# Reading a nanobody interface, substitution by substitution

The target is a cytidyltransferase-like domain-containing protein from Eubacteriales.

Target sequence: MAKKFLGTVILPGMFDPVTTGHMNSLKYLSERSDKVYAVIMTLKSEEQNRWIPSETMKRLIEAAIADEKLDNVSVYIESEGWLAHSIETLGADGVARSFHPTINIEKEVELIQSVIELGIPLHLIPSHLELRSSHIRWLSEEQLMDEFKEQVPASVYRYIQENIG

Starting nanobody, numbered sequentially rather than by an antibody scheme: EVQLVESGGGVVQPGGSLRLSCAASGFIVGGGVMYWYRQAAGIERELIASINPKGITTYVDSVKGRFTISRDNSENTMYLQMNSLRAEDTGLYYCARRPDDEVVWLRDYLYWGQGTLVTVSS

Predicted starting complex, target first:
Amino acid sequence: MAKKFLGTVILPGMFDPVTTGHMNSLKYLSERSDKVYAVIMTLKSEEQNRWIPSETMKRLIEAAIADEKLDNVSVYIESEGWLAHSIETLGADGVARSFHPTINIEKEVELIQSVIELGIPLHLIPSHLELRSSHIRWLSEEQLMDEFKEQVPASVYRYIQENIG
Amino acid sequence: EVQLVESGGGVVQPGGSLRLSCAASGFIVGGGVMYWYRQAAGIERELIASINPKGITTYVDSVKGRFTISRDNSENTMYLQMNSLRAEDTGLYYCARRPDDEVVWLRDYLYWGQGTLVTVSS
């Protein structure tokens, strides 16, 4: 089996909720990596501020991974809140980030600088703007469930429908 | 582009009330954690109140019972109702927003407004 050139890669995010955009990024990385981790970035002190608890989100992402047959993708909860901790713990060879040309360039420079300080490759991967997680949270709170049905995995939509909205 | 614009600051007597507004654009107020900070002269900014997407609020002890954070998603605006004001409440008041997913590992990074001045003087 040919060695994949990205090695072990992590995709950090809040995933609150995970979106079809996030799943497309994981699939892209899965095809080019030996191993991919979706890393749910949280802090124990901020867990109460999550819309969907991190352990619940992990299970929902795992269901979506299974549905898409992404055999080399796993989910890790980073409760210390440091990217460096995830990199070390998971043996990551690189960090992936979805890049969109219209994103605020100053914010991108700050993010790139933070990864440079860790001394690890940053992989900029293709992205298409879809509904963001914050917009999905808002649509759900406004009881506009049909507006985001196609923007989240089926497992996530069912969970939201049954437990939130 | 993310913008936060505070308003409603002014001069008020001790015991008085003010209502601050934080008008937001480039994101949905109710979709993430929003904060109020204040800064007295010569002091670092201090977190005083927060509200999360579920509507759960927190307050620092010095304002608890006197200040109320709230939001109106239809106006995309957050508020801080300040009652029983004291001289030590004088300062610049800032609203702030935790970034969306794409900058999550910059955990100390917040989007900030420009601030609105509150002066409590007799």

Every structure here is a computed model, and every effect on binding is predicted from those models rather than measured.

## 1. P53D

What happens when P53D puts an acid into the binder's CDR2? Predicted affinity falls sharply. The proline only grazes target N49, R137 and E141, yet with aspartate the binder cannot be placed reliably. The ring may help shape the loop, or the new charge may sit badly near target E141. The starting design remains the current lead.

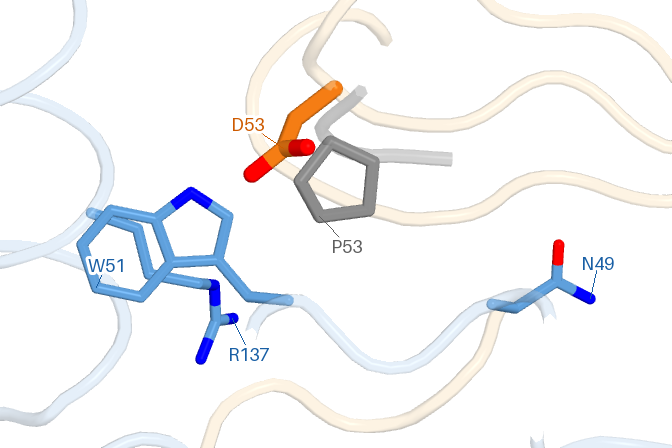
P53D is shown near target N49, W51 and R137, with the old side chain gray, the new one orange and target residues blue. The close-ups each come from a single predicted structure, whose polar contacts are dashed; only those that persist from model to model count as bonds in the text.

## 2. R107K

Does R107K, which keeps a positive charge in CDR3, make a difference? Predicted affinity is essentially unchanged. Arginine hydrogen-bonds to the backbone of target E80 and lies against G81 and W82, whereas lysine rests on target L43 and W82. That hydrogen bond appears dispensable, but the current lead keeps its arginine.

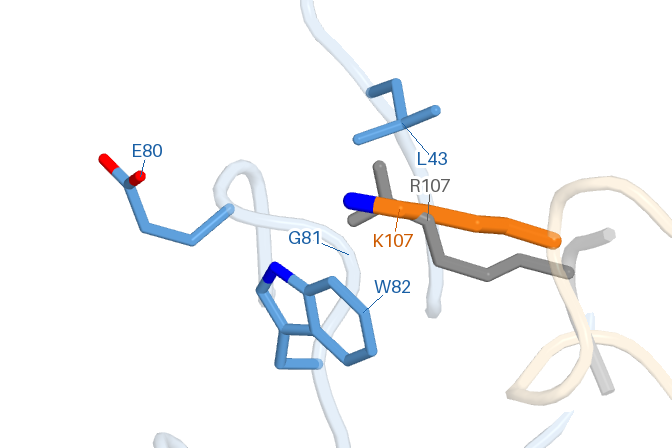
R107K is shown with target L43, E80, G81 and W82.

## 3. G32Y+K54R

How does the binder fare with G32Y+K54R, in CDR1 and CDR2? The modelled interaction gets stronger, and this variant becomes the current lead. Where glycine hardly reached target R137, tyrosine lies against target S134 and hydrogen-bonds to it. Binder R54 stays against target W51, though without the lysine's bond to its backbone.

Nearby, binder P53 meets target R137 and binder D101 forms a salt bridge with it, while the like-charged binder R97 is no longer close. Binder I28 loses target H135, and binder N73 loses target W138. Better charge pairing may contribute, but neither substitution can be credited alone.

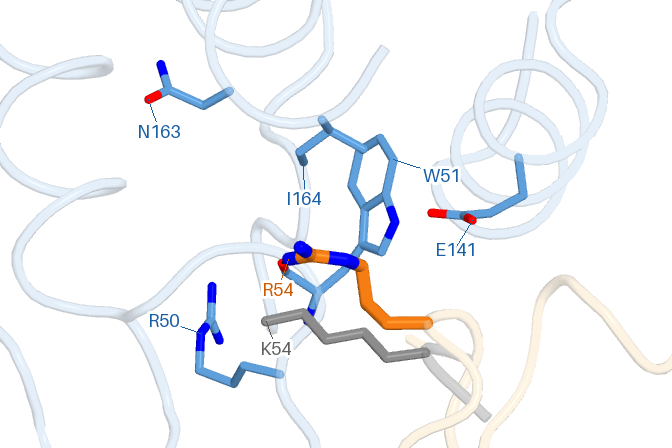
K54R is shown among target R50, W51, E141, N163 and I164.

## 4. Y35V+E102Q

What follows from Y35V+E102Q, which shrinks a CDR1 side chain and neutralizes one in CDR3? Predicted affinity is far lower, and the pair is dropped. Binder Y35 only brushes target E46 at this stage. Binder E102 makes a backbone hydrogen bond with target R97, touches target I103 and forms a salt bridge with target R132. Losing that charge pair is a plausible cost, but the variant has no dependable pose, and either substitution could be responsible.

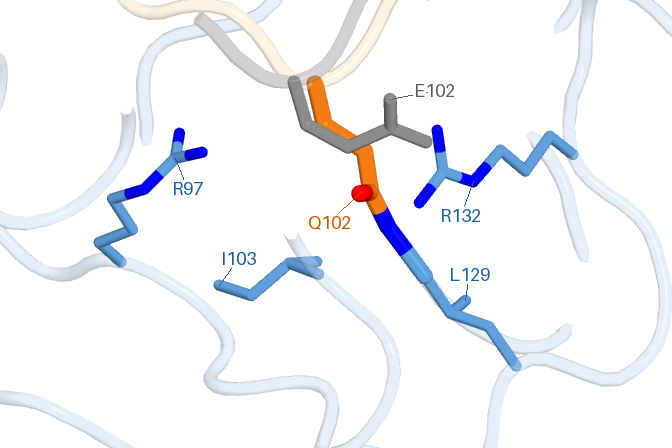
E102Q is shown with target R97, I103, L129 and R132.

## 5. V103Y

What does a larger side chain do in CDR3, with V103Y? Predicted affinity rises. Valine touches only target L111. Tyrosine keeps that contact, extends to target I103, N104, K107 and E108, and hydrogen-bonds to E108 and the N104 backbone. A ring tipped with a hydroxyl seems well suited to this partly greasy, partly polar patch. Although binder N52 loses target N49 and binder W105 loses target M41, the variant becomes the current lead.

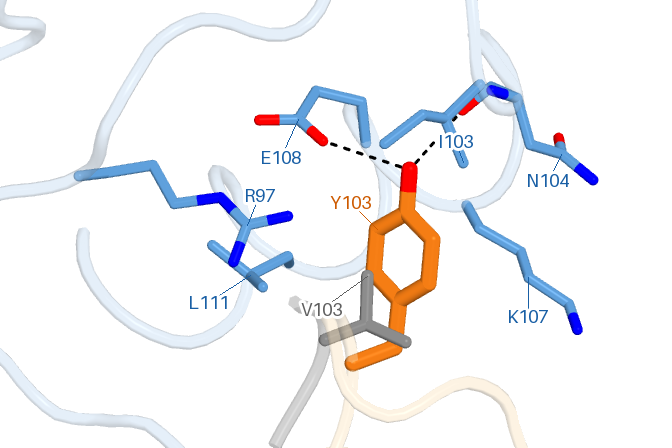
V103Y is shown among target R97, I103, N104, K107, E108 and L111.

## 6. I28T+G30S

How does CDR1 respond to the small polar residues of I28T+G30S? The modelled interaction gets weaker, so the current lead stands. Binder I28 rests on target W138 and binder G30 skims it, but neither replacement holds a lasting contact. Binder G31 and Y32 also lose their hydrogen bonds to target R137 and S134, and binder P53 parts from R137. This suggests that the surrounding loops sit less snugly.

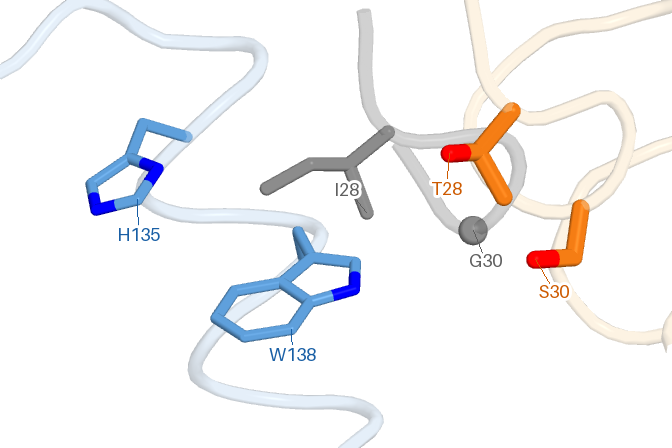
I28T+G30S is shown beside target H135 and W138.

## 7. I28W+R98Q

What comes of I28W+R98Q, which enlarges a CDR1 residue and removes a CDR3 charge? Predicted affinity is far higher, making this the current lead. Tryptophan lies on target W138 as isoleucine did, but offers a broader, aromatic face. Binder R98 contacted target M14 and formed a salt bridge with target E46, while Q98 only grazes target M14 and R137.

Binder N52 regains target N49, and binder P53, N73 and D100 lose contacts with target R137, E142 and R132, respectively. The contacts alone do not explain so large a gain. Better aromatic packing or less positive charge near target R137 could contribute, but the pair leaves their shares unknown.

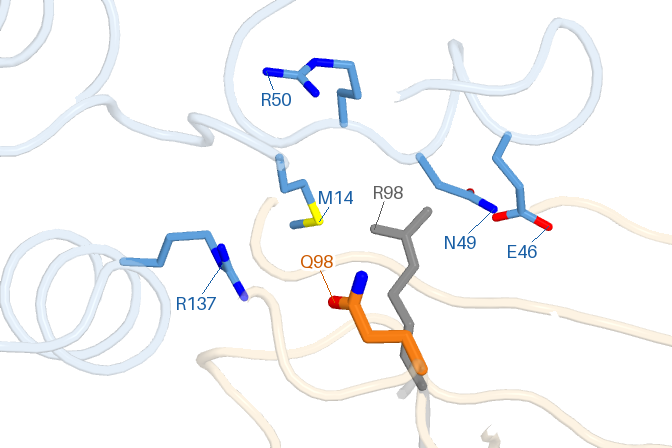
R98Q is shown with target M14, E46, N49, R50 and R137.

## 8. P53N

Where does P53N, a neutral amide in CDR2, leave the design? Predicted affinity falls, and proline is retained. Asparagine settles against target W51 and R137, which proline barely reaches, so closer contact is not enough. Since the acid and the amide both fare poorly here, charge cannot be the whole explanation. Proline's restraint on the backbone may be what matters.

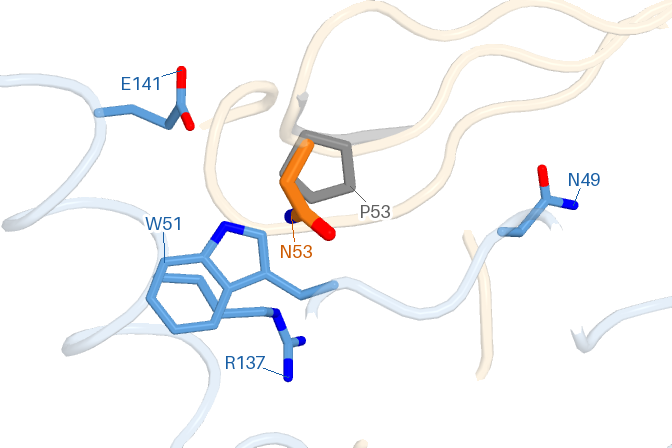
P53N is shown near target N49, W51, R137 and E141.

## 9. G31S+N52W

What if G31S+N52W adds bulk to both CDR1 and CDR2? The modelled interaction gets much weaker, and neither substitution is kept. In the current lead, the backbone of G31 hydrogen-bonds to target R137, and binder N52 sits against target N49. The variant yields no trustworthy pose. Tryptophan may be too large for the space, or the loop may need glycine's freedom to bend.

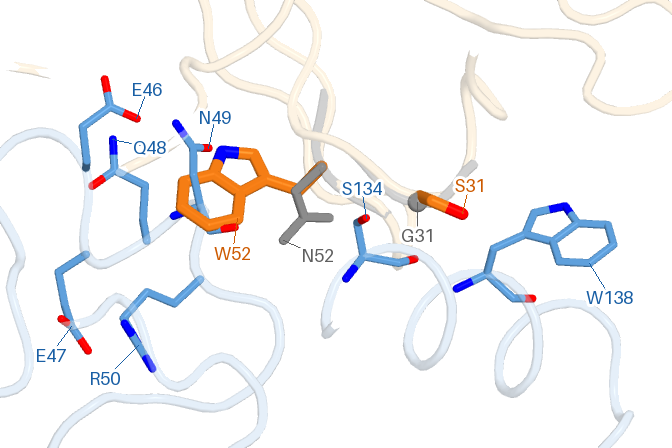
G31S+N52W is laid onto the earlier design's pose, with target E46, E47, Q48, N49, R50, S134 and W138.

## 10. Y109H

Does exchanging one CDR3 ring for another, with Y109H, matter? Predicted affinity stays about level. Tyrosine leans on target K107 and E110. Histidine gives up the former but hydrogen-bonds to the latter, and binder framework residue N73 gains a hydrogen bond to target E142. These changes seem to offset one another, and the current lead keeps Y109.

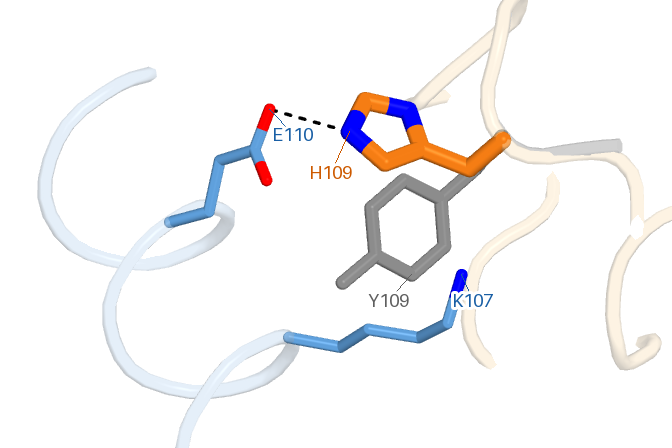
Y109H is shown beside target K107 and E110.

## 11. V33Y+R107L

What is the effect of V33Y+R107L, in CDR1 and CDR3? Predicted affinity falls steeply, and the current lead is unchanged. Tyrosine keeps valine's contact with target N49 and adds Q48, hydrogen-bonding to its backbone. Leucine leaves target L43 and W82, where arginine lay, for target K107, E110 and L111.

Binder Y35 loses a hydrogen bond to target E46, and binder N52 and V104 lose contacts while N73 and W105 gain some. Such scattered changes suggest a less favorable seating of the binder, which cannot be pinned on either substitution.

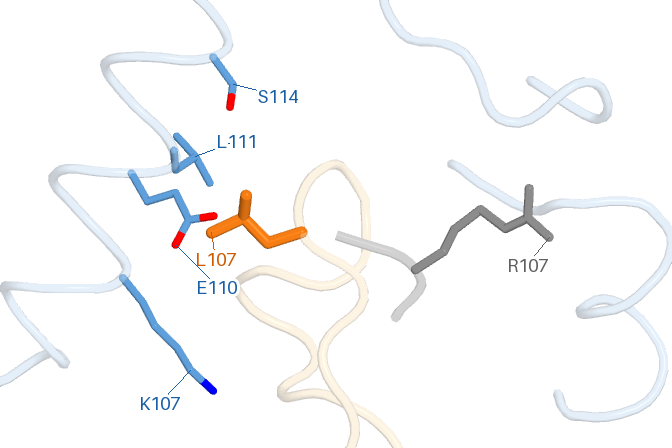
R107L is shown with the old binder laid onto the new pose, near target K107, E110, L111 and S114.

## 12. L106Y

How does another CDR3 tyrosine, from L106Y, perform? The modelled interaction is about as strong as before. The ring keeps leucine's contacts with target E110 and L111 and also reaches S114. Meanwhile binder W105 gains target M41, but binder V104 loses target G13 and M41. Packing seems to be redistributed with no net benefit, so L106 stays.

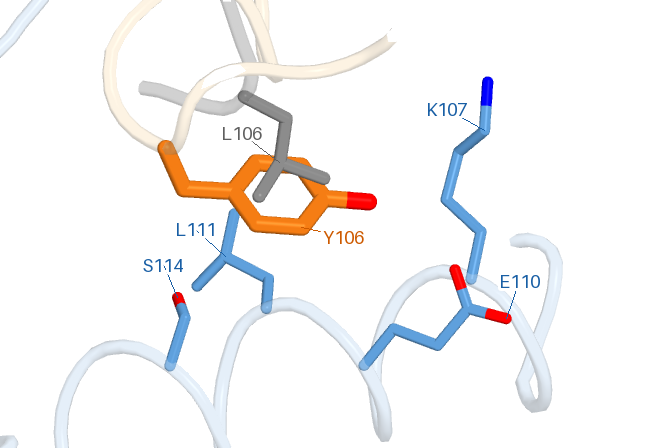
L106Y is shown with target K107, E110, L111 and S114.

## 13. V104T

What happens when V104T swaps a methyl group for a hydroxyl in CDR3? Predicted affinity hardly moves. Valine nestles against target G13, M14 and M41, and threonine retains the methionines. Their similar branched shapes probably explain the tolerance. The current lead continues with valine.

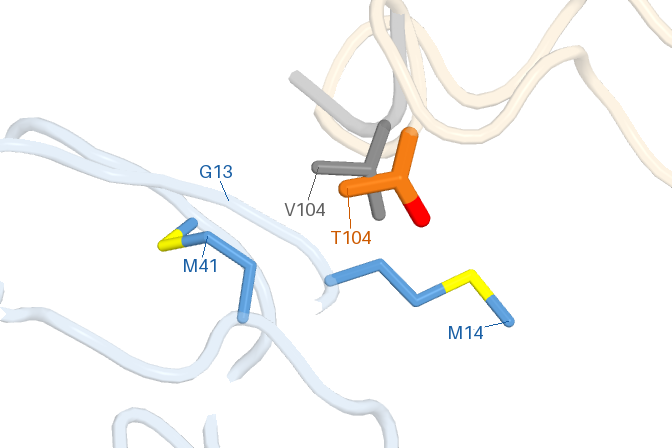
V104T is shown beside target G13, M14 and M41.

## 14. Y32L+S50Y

How does Y32L+S50Y fare, removing a ring from CDR1 and adding one to CDR2? Predicted affinity is lower, and the pair is set aside. Leucine still touches target S134 but has no hydroxyl to bond with it. Binder S50 only skims target N49, and tyrosine does little more, brushing Q48 as well.

Binder Y35, N52 and D100 lose their links to target E46, N49 and K107, although binder N73 gains one to target E142. The lost polar contacts may explain the decline.

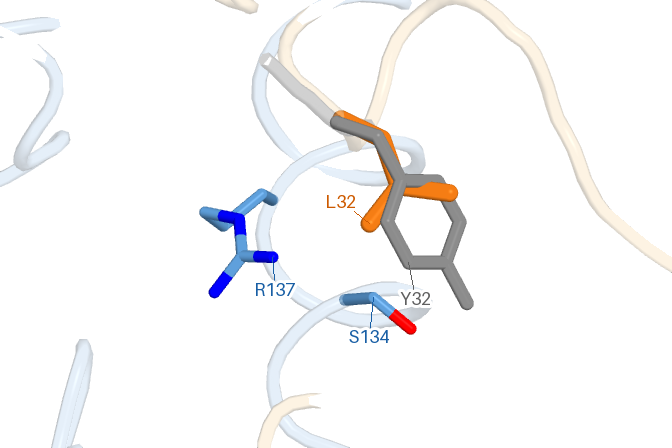
Y32L is shown with target S134 and R137.

## 15. Y35E

What does Y35E do by bringing a negative charge into CDR1? The modelled interaction gets far weaker, so tyrosine stays. Binder Y35 rests on target E46 and hydrogen-bonds to it, whereas glutamate finds no stable partner and may be repelled by that acid. Binder D100 also switches its salt bridge from target K107 to R132. The earlier variant containing Y35V is consistent with a need for tyrosine here, though it carried a second substitution.

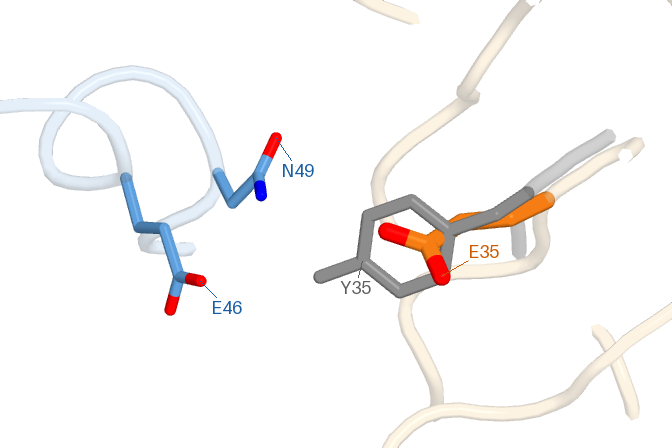
Y35E is shown near target E46 and N49.

## 16. S50D+D100N

What if S50D+D100N moves a negative charge from CDR3 to CDR2? Predicted affinity falls, and the current lead holds. Aspartate at binder position 50 barely reaches target N49, just like serine. Binder D100 forms a salt bridge with target K107, but asparagine keeps no regular contact, and binder Y103 loses its packing against target E108. The variant appears to give up a useful charge pair for nothing in return.

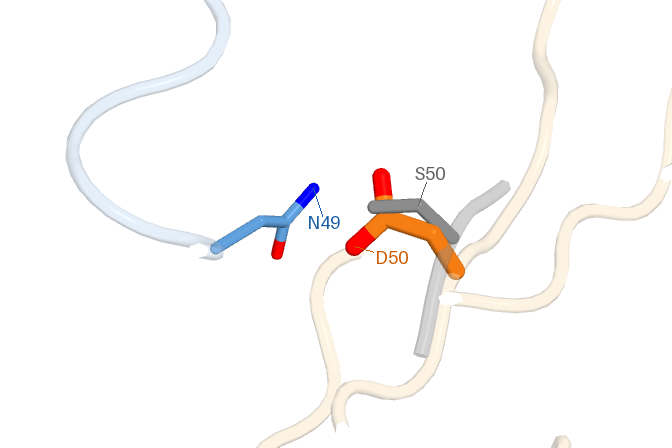
S50D is shown beside target N49.

## What this target wants from a binder

The best design in the series is variant 7, which carries I28W+G32Y+K54R+R98Q+V103Y. Its predicted affinity is far higher than the starting design's, and its interface is modelled with confidence.

Final sequence: EVQLVESGGGVVQPGGSLRLSCAASGFWVGGYVMYWYRQAAGIERELIASINPRGITTYVDSVKGRFTISRDNSENTMYLQMNSLRAEDTGLYYCARQPDDEYVWLRDYLYWGQGTLVTVSS

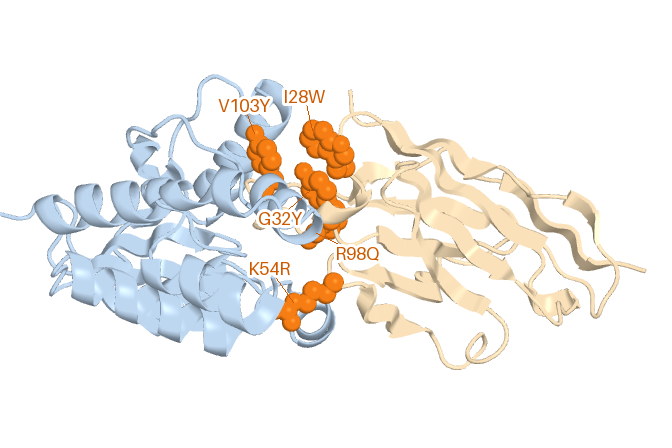
The final complex is shown with the target pale blue, the binder pale orange and side chains that differ from the start as orange spheres.

The predictions favor aromatic side chains with well-matched partners. The clearest case is binder Y103, which packs along target K107, E108 and L111 while making hydrogen bonds. In CDR1, the favored design sets W28 on target W138, Y32 on target S134 and Y35 on target E46. The evidence for binder W28 and Y32, like that for R54 and Q98, comes only from paired substitutions.

CDR3 supplies a hydrophobic center, with V104, W105 and L106 covering target P12, G13, M14, M41, L83 and L111. Around it, the binder acids D100, D101 and E102 pair with target K107, R137 and R132, respectively. V104T, L106Y, R107K and Y109H are each tolerated without a predicted gain.

The predictions argue against replacing binder P53 with aspartate or asparagine, or placing an acid at binder position 35. Paired variants add more tentative warnings against extra bulk at binder positions 31, 33, 50 and 52, a small polar residue at 28, and loss of charge at 100, 102 or 107. Overall, they favor added packing that preserves loop shape and keeps the binder's acids facing the target's basic residues.